The starting design was a nanobody modelled against the Pseudomonas antitoxin Xre/MbcA/ParS-like toxin-binding domain-containing protein, where it lay across several helices and their neighbouring loops. All structures and outcomes described here were computed, and none was measured.

Target sequence: MPTAKVPRLTGLKKVAGKPVDLLVNGQNIGDDALLIIRLTEEGFELRDVVNMLSTSEMYLREDMVRRITGKSVRTVRRLMKEGKPVRLDPQQSVVAYQYALVLEMATRAFAGQSRAEAWMQKPSPYLSGHVPLEFIRHPLGFQMVEQYLWQIMSGVYP

Starting nanobody: QVQLQESGGGLVQPGGSLRLSCAASGGTIFPSRMSWVRQAPGEGREWVSSIIGFGGITFYADSVKGRFTIARDNVKNTLYLLMDSLKSDDTAVYYCAKLTYSWDDFFSIHWGQGTQVTVSS

The predicted pose of the binder on its target:
């Protein structure tokens, strides 16, 4: 039996760039913790979040759009067409930042975005069978994912 | 470019305590992942503890759980490792490490120079 199509955010103009760079609209945040805090407290603009989502097909699924933005695909599409400035609240902005960071970090750790995306979408024994993509939203899940990726990058294990 | 300088190591008896410090300059320790890693003579590096993210959630290796506490002071830009109930197995050079992100570069790990901890029998 074929399954029903999963709704996706479509009709986007593709924008080149790395996930974090797109999310912060090219601002050079460097190593400035206060700037990162300020940006997430102000909330990322929905347009910049949508540009970040477009870096990976897995982020364009309805469930991922809801998880990262707190909004349905239909709502995001409507707000983008209206063109008014819309910002995520601070909690959703931190979630968006976490997804952007993990995609870049996993791309480095696995030496390619395709490999990173494959790992992010499958149950992981290092996460007790949880799927990384679904787990990153939670603060503890994000830290477990980040810990694992750091171990791959550094080669330093317990 | 961030620079990390560890201090607070020394010679202690088994059961003793030490507080290690890692002062950062040229960059901040928040909200980046900060880690303590140790290396005993003739051995590979062993991860000890990390603190990460906006909430400051901590992780510890099984070998140090309940005895060591990682903390960061964002005002002083300093990472700490509070070490209690020290054992001879804790003898090592202790390094702090920062996971750094840059727009122009990939993720990189910056290491301090290390501080020696010796737990004498």
């Amino acid at each position: 039996m074929p399954t029903a199509k999963v709704p996706r955010l479509t009709g986007l103009k593709k924008v080149a760039g790395k996930p974090v760079d797109l999310l912060v609209n090219g601002q050079n945040i460097g190593d400035d913790a206060l700037l990162i805090i300020r940006l997430t407290e102000e909330g990322f603009e929905l347009r910049d979040v949508v540009n970040m989502l477009s870096t990976s097909e897995m982020y364009l699924r309805e469930d991922m759009v809801r998880r990262i933005t707190g909004k349905s695909v239909r709502t995001v599409r409507r707000l983008m067409k209206e063109g008014k400035p819309v910002r995520l609240d601070p909690q959703q902005s931190v979630v968006a930042y976490q997804y952007a960071l993990v995609l870049e970090m996993a791309t480095r750790a696995f030496a390619g975005q395709s490999r990173a995306e494959a790992w992010m979408q499958k149950p992981s024994p290092y996460l007790s069978g949880h799927v990384p993509l679904e787990f990153i939203r939670h603060p503890l899940g994000f830290q477990m994912v980040e810990q694992y990726l750091w171990q791959i990058m550094s080669g330093v294990y317990p | 470019q961030v620079q990390l300088q560890e201090s607070g190591g020394g010679l202690v008896q088994p059961g003793g305590s030490l507080r290690l410090s890692c002062a950062a300059s040229g960059g901040t320790i928040f909200p980046s992942r900060m880690s303590w890693v140790r290396q005993a003579p003739g051995e590979g590096r062993e991860w000890v503890s990390s603190i990460i993210g906006f909430g400051g959630i901590t992780f510890y290796a099984d070998s140090v759980k309940g005895r060591f506490t990682i903390a960061r002071d964002n005002v002083k830009n300093t990472l700490y490792l509070l070490m209690d109930s020290l054992k001879s197995d804790d003898t090592a050079v202790y390094y702090c490490a920062k996971l750094t992100y840059s727009w122009d570069d990939f993720f990189s790990i910056h290491w301090g120079q290390g501080t020696q901890v010796t737990v004498s029998s």

Numbering runs sequentially along each chain rather than by an antibody scheme. The binder's Arg33, Ser35, Trp47, Leu99 and Ile109 surrounded target Trp150, while CDR2 rested on the same helix near target Gln143. CDR3 stretched from the helix bearing target Glu104 to the region around target Asp21.

The first mutant was Arg33Trp, in CDR1. The arginine had formed a salt bridge with target Glu146, hydrogen-bonded to Gln147 and leaned on Trp150. Our model estimated that the edit diminished binding. The tryptophan could not be placed reliably, so loss of the charge pair was only a plausible explanation.

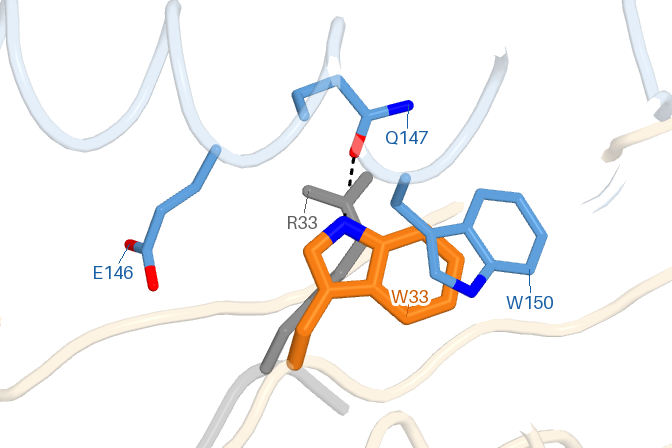
Arg33Trp beside target Glu146, Gln147 and Trp150, with the old side chain gray, the new one orange and target residues blue. These views use one predicted model apiece and draw its polar contacts as dashes; the description keeps to bonds found in a majority of the models.

Trp103Arg changed a CDR3 residue that lay against target Asp21, Gln27 and Asn28 and bonded through its backbone to Lys18. Set against the running best, its predicted binding was superior, and it was kept. The arginine still touched target Asp21 and Asn28 and hydrogen-bonded to the Gly26 backbone. A flexible, positive side chain probably suited this polar patch, although the whole pose also shifted.

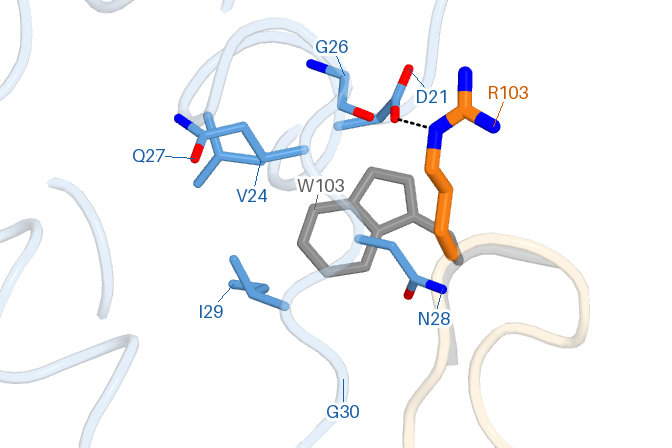
Trp103Arg beside target Asp21, Gly26, Gln27 and Asn28.

Ser102Ala removed a hydroxyl from a CDR3 residue that only grazed target Gly30. Incorporating it was predicted to reduce affinity. The alanine made no lasting contact, and binder Phe107 stopped packing against target Arg108. The serine may have helped shape the loop.

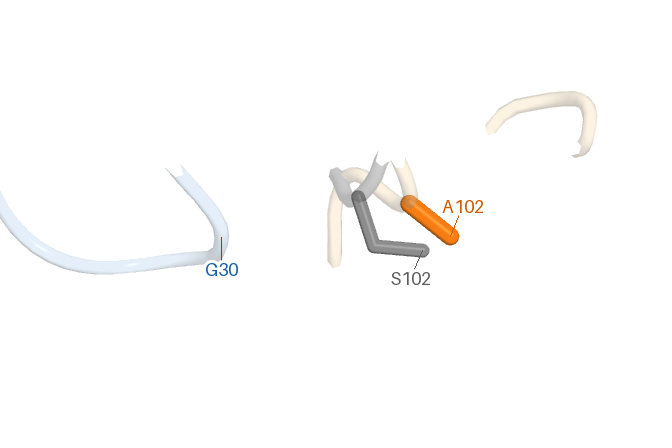
Ser102Ala beside target Gly30.

Arg33Ser shortened a side chain that now paired with target Asp31 and Glu146 and rested on Trp150. The model estimated that binding fell. Serine scarcely reached target Glu146, suggesting that this position needed length and charge.

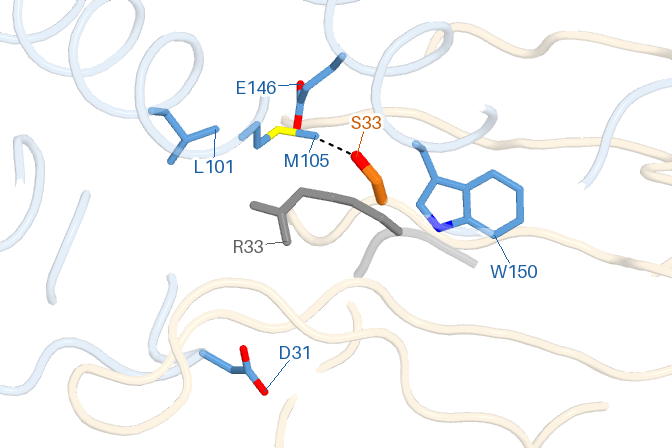
Arg33Ser beside target Asp31, Glu146 and Trp150.

Phe106Gly removed a CDR3 ring that lay against target Lys18. Its computed binding surpassed that of the running best, and the edit was carried forward. Glycine only brushed target Lys18 and Glu104, but binder Lys98 gained a salt bridge with target Asp31. Less bulk or more backbone freedom may have let the loop settle.

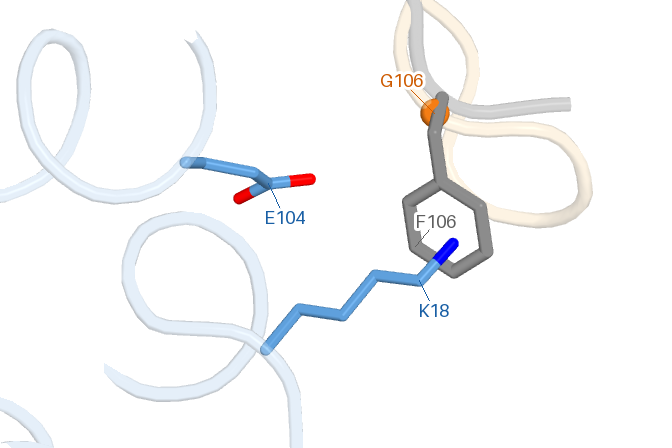
Phe106Gly beside target Lys18 and Glu104.

Arg33Asn + Leu99Gly altered two neighbours of target Trp150; the arginine also paired with target Glu146, and the CDR3 leucine touched Met153. The pair was predicted to lower affinity. Asparagine offered a hydrogen bond in place of the salt bridge, and glycine gave up most of the leucine's packing. Either loss could have been responsible.

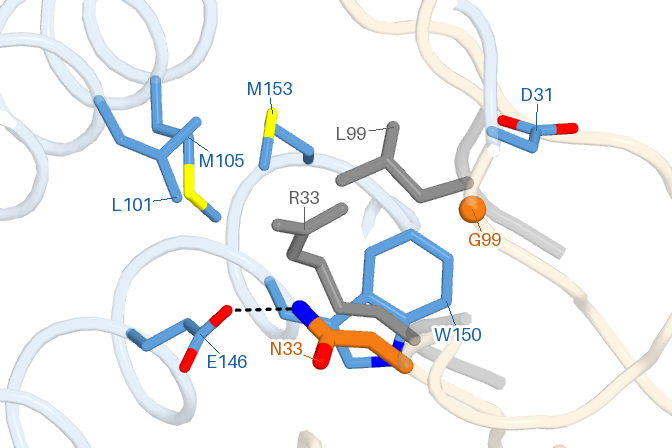
Arg33Asn + Leu99Gly beside target Glu146, Trp150 and Met153.

Arg33Leu + Phe107Gly replaced the same arginine and a CDR3 ring nestled among target Leu101, Glu104, Met105 and Met153. Our model estimated that binding dropped sharply. Leucine touched only target Trp150, glycine hardly reached target Arg108, and the pose moved. Losing both a charge pair and a hydrophobic anchor was the likely cause, in unknown shares.

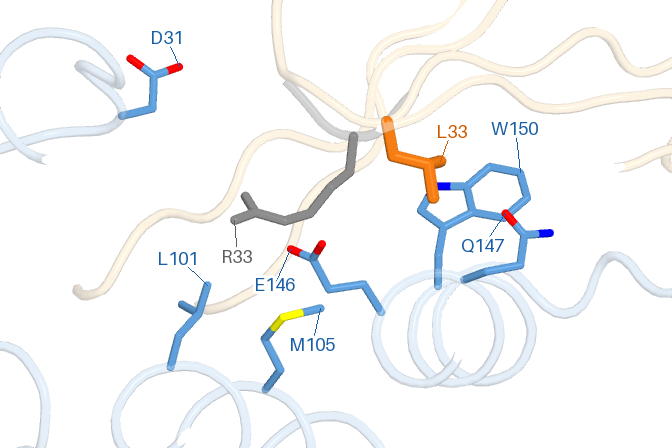
Arg33Leu beside target Glu146, Gln147 and Trp150.

In the CDR3 mutant Ala97Ile + Arg103Tyr, the alanine had touched target Trp150, and the arginine had bonded to target Asp21 and the Gly26 backbone. Predicted binding was inferior to the running best. Isoleucine kept the alanine's contact, while tyrosine covered the arginine's patch without its salt bridge or hydrogen bond. Those losses may have mattered, though the bulkier isoleucine could also have contributed.

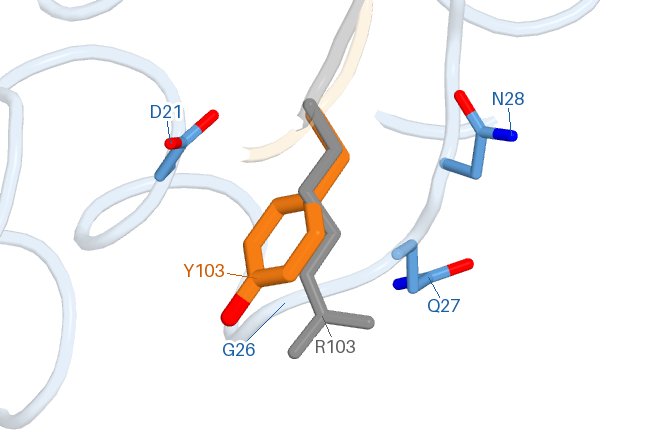
Arg103Tyr beside target Asp21, Gly26 and Asn28.

Tyr101Asn + Ile109Phe also lay in CDR3. The tyrosine had touched target Val20, Ile29 and Gly30 and hydrogen-bonded to Glu104, and the isoleucine had met target Trp150 and Met153. The edits were predicted to reduce affinity greatly. Asparagine retained only a backbone hydrogen bond to target Asp31, while phenylalanine added target Ser154 to its contacts. The missing ring at 101, crowding at 109, or both could explain the loss.

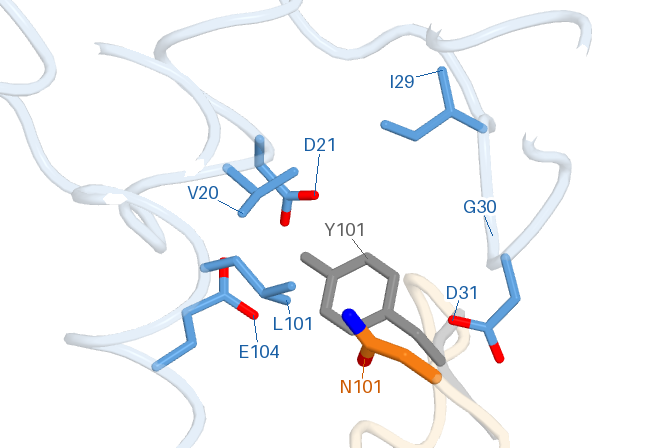
Tyr101Asn beside target Val20, Asp31 and Glu104.

Ile57Gly trimmed a CDR2 residue in faint contact with target Gln143. The model estimated little change in binding, and isoleucine stayed. Glycine made the same faint contact, so this side chain apparently contributed little.

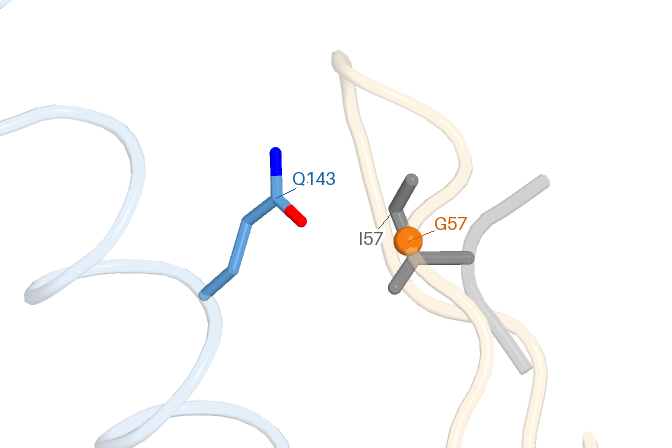
Ile57Gly beside target Gln143.

Arg103Leu + Gly106Arg replaced the arginine bonded to target Asp21 and Gly26 and the glycine skimming target Lys18 and Glu104. Against the running best, modelled binding was far inferior. Leucine touched only target Asn28, while the new arginine formed salt bridges with target Asp21 and Glu104. Binder Met34 and Ser35 also lost hydrogen bonds to target Trp150. The new charge pairs apparently could not offset the bonds lost or the bulk restored at 106.

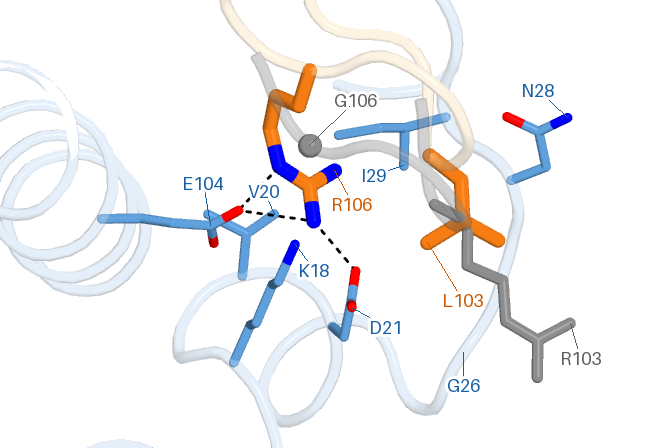
Arg103Leu + Gly106Arg beside target Asp21, Gly26, Asn28 and Glu104.

Pro31Gly removed a CDR1 proline that rested on target Ala33. It was predicted to leave affinity about the same and was not retained. Glycine had no stable contact, but binder Phe54 picked up target Ala33, perhaps compensating.

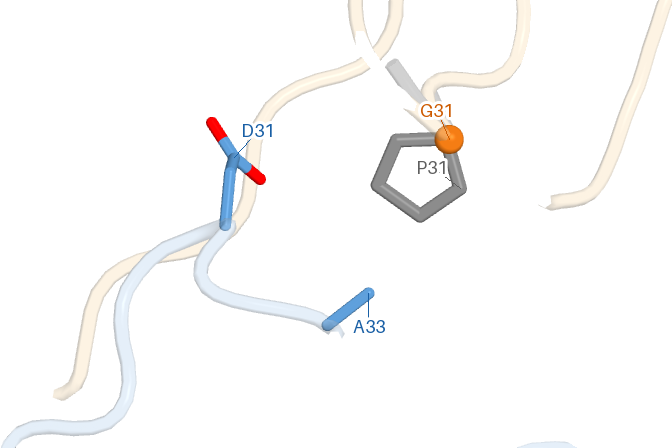
Pro31Gly beside target Asp31 and Ala33.

Phe30Ile + Tyr101His changed a CDR1 residue with no persistent target contact and the tyrosine spanning target Val20, Ile29, Gly30 and Glu104. Our model estimated that the pair boosted binding, and both edits were kept. Histidine preserved the hydrogen bonds to target Asp31 and Glu104 and touched Val20 and Leu101, while isoleucine found no steady partner. These contacts did not readily explain the gain.

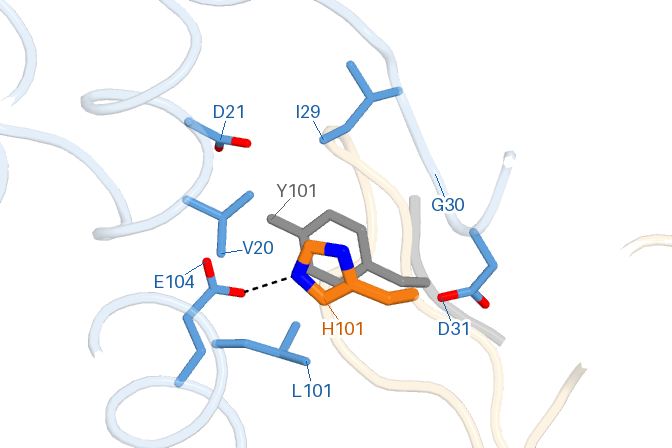
Tyr101His beside target Val20, Asp31, Leu101 and Glu104.

His101Tyr reversed one of those edits, replacing the histidine against target Val20, Leu101 and Glu104. Its predicted binding was about equal to the running best, so histidine remained. Tyrosine made the same hydrogen bonds, and either ring seemed to serve. This hinted that Phe30Ile had contributed to the preceding gain, perhaps through loop shape.

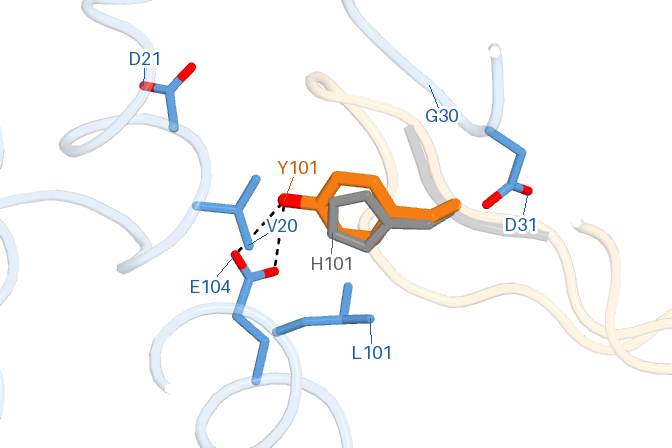
His101Tyr beside target Val20, Gly30, Asp31 and Glu104.

Pro31Gly + Ile52Ser changed the proline on target Ala33 and a CDR2 isoleucine against target Glu146 and Gln147. Incorporating both was predicted to raise affinity, and this mutant became the running best. Glycine grazed target Ala33 and serine met Gln143. Binder Arg33 gained hydrogen bonds to target Gln143 and Gln147 while losing its salt bridge with Asp31. Since Pro31Gly alone had earlier been neutral, the smaller residue at 52 probably helped by making room for the arginine.

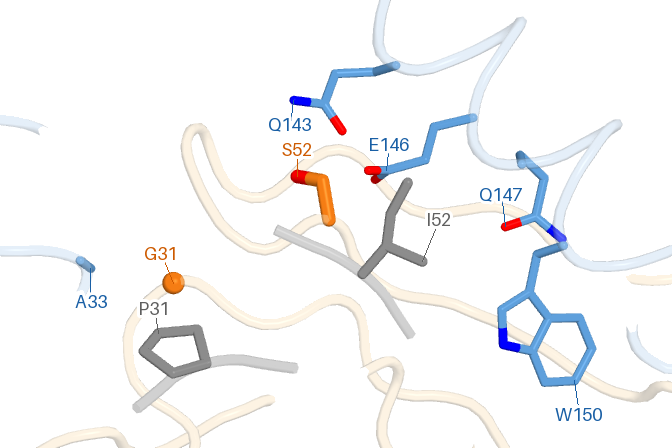
Pro31Gly + Ile52Ser beside target Ala33, Gln143, Glu146 and Gln147.

Leu99Lys + Thr100His replaced a CDR3 leucine among target Met105, Glu146 and Trp150 and a threonine just reaching target Asp31. The model estimated a large loss of binding. Lysine formed a salt bridge with target Glu146, and histidine hydrogen-bonded to Asp31. Placing a charge in a largely hydrophobic site may have cost more than these bonds returned, though neither edit was tested alone.

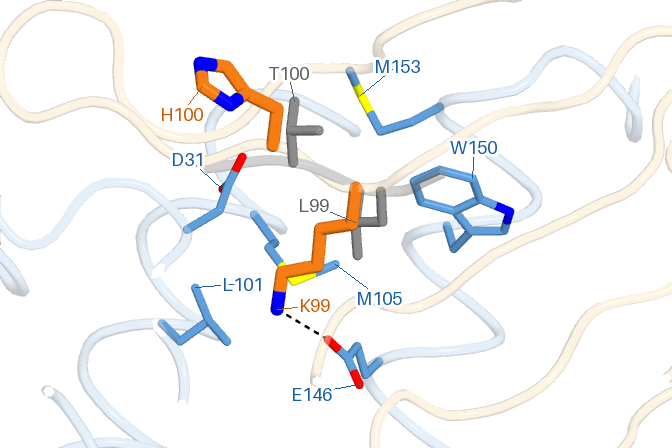
Leu99Lys + Thr100His beside target Asp31, Met105, Glu146 and Trp150.

Ser50Arg + Ser52Arg enlarged two CDR2 serines, the first hydrogen-bonded to target Gln147 and the second touching Gln143. Computed binding fell far below that of the running best. Both arginines paired with target Glu146, while binder Arg33 lost its hydrogen bonds to target Gln143 and Gln147. The newcomers probably crowded and repelled it.

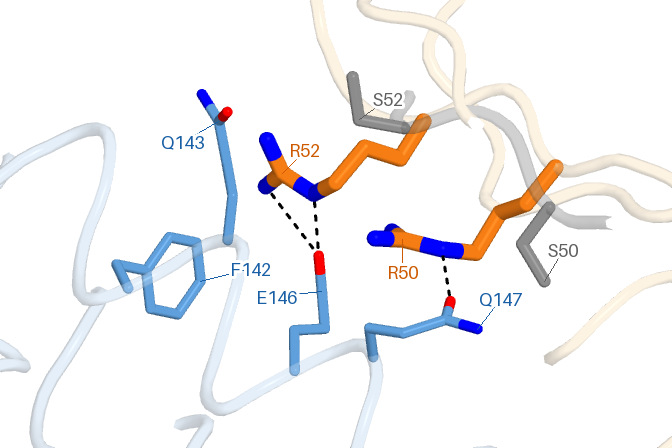
Ser50Arg + Ser52Arg beside target Phe142, Gln143, Glu146 and Gln147.

Gly53Tyr added a ring at a CDR2 position that had only skimmed target Gln143. It was predicted to cut affinity severely. Tyrosine pressed against target Leu101 and Glu146, and binder Arg33 lost its hydrogen bonds to target Gln143. Bulk here likely disturbed the arginine's site.

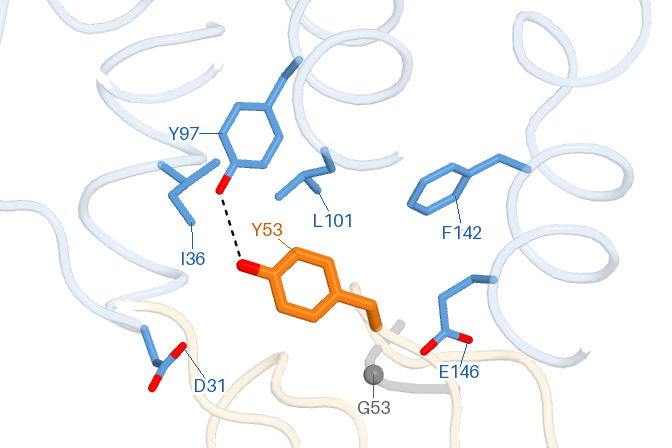
Gly53Tyr beside target Tyr97, Leu101 and Glu146.

The best design overall carried Phe30Ile + Pro31Gly + Ile52Ser + Tyr101His + Trp103Arg + Phe106Gly. Its predicted binding was far better than that of the starting design, and its interface was modelled with confidence.

Final nanobody: QVQLQESGGGLVQPGGSLRLSCAASGGTIIGSRMSWVRQAPGEGREWVSSISGFGGITFYADSVKGRFTIARDNVKNTLYLLMDSLKSDDTAVYYCAKLTHSRDDGFSIHWGQGTQVTVSS

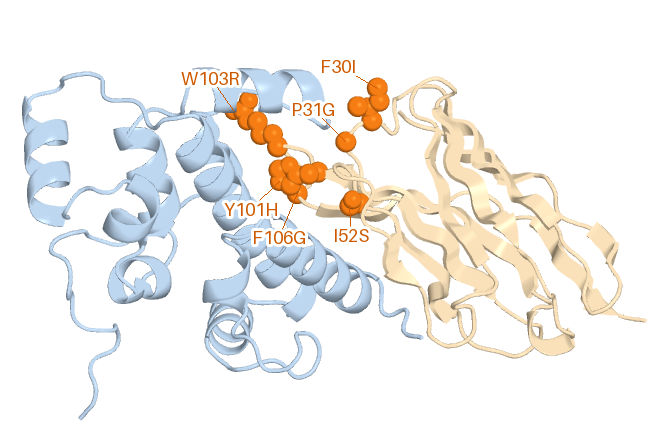
The whole final complex, with the target pale blue, the binder pale orange and side chains that differ from the start as orange spheres.

Taken together, the predictions favored a binder that enclosed target Trp150 with hydrophobic side chains such as Trp47, Leu99 and Ile109, and set Phe107 against target Met105 and Met153. They favored arginine at binder position 33, to engage target Glu146, Gln143 and Gln147, and at 103, to engage target Asp21 and the Gly26 backbone. Binder position 101 suited a ring able to hydrogen-bond to target Glu104, whether histidine or tyrosine.

Around these anchors, the predictions favored small binder residues, with serine at 50, 52 and 102 and glycine at 53 and 106, while positions 31 and 57 tolerated glycine. They disfavored mutants that replaced Arg33, crowded it from CDR2, stripped the rings from 101 or 107, or put a charge at 99, although much of that evidence came from paired edits. An added salt bridge was no guarantee of better predicted binding when established contacts were lost along with it.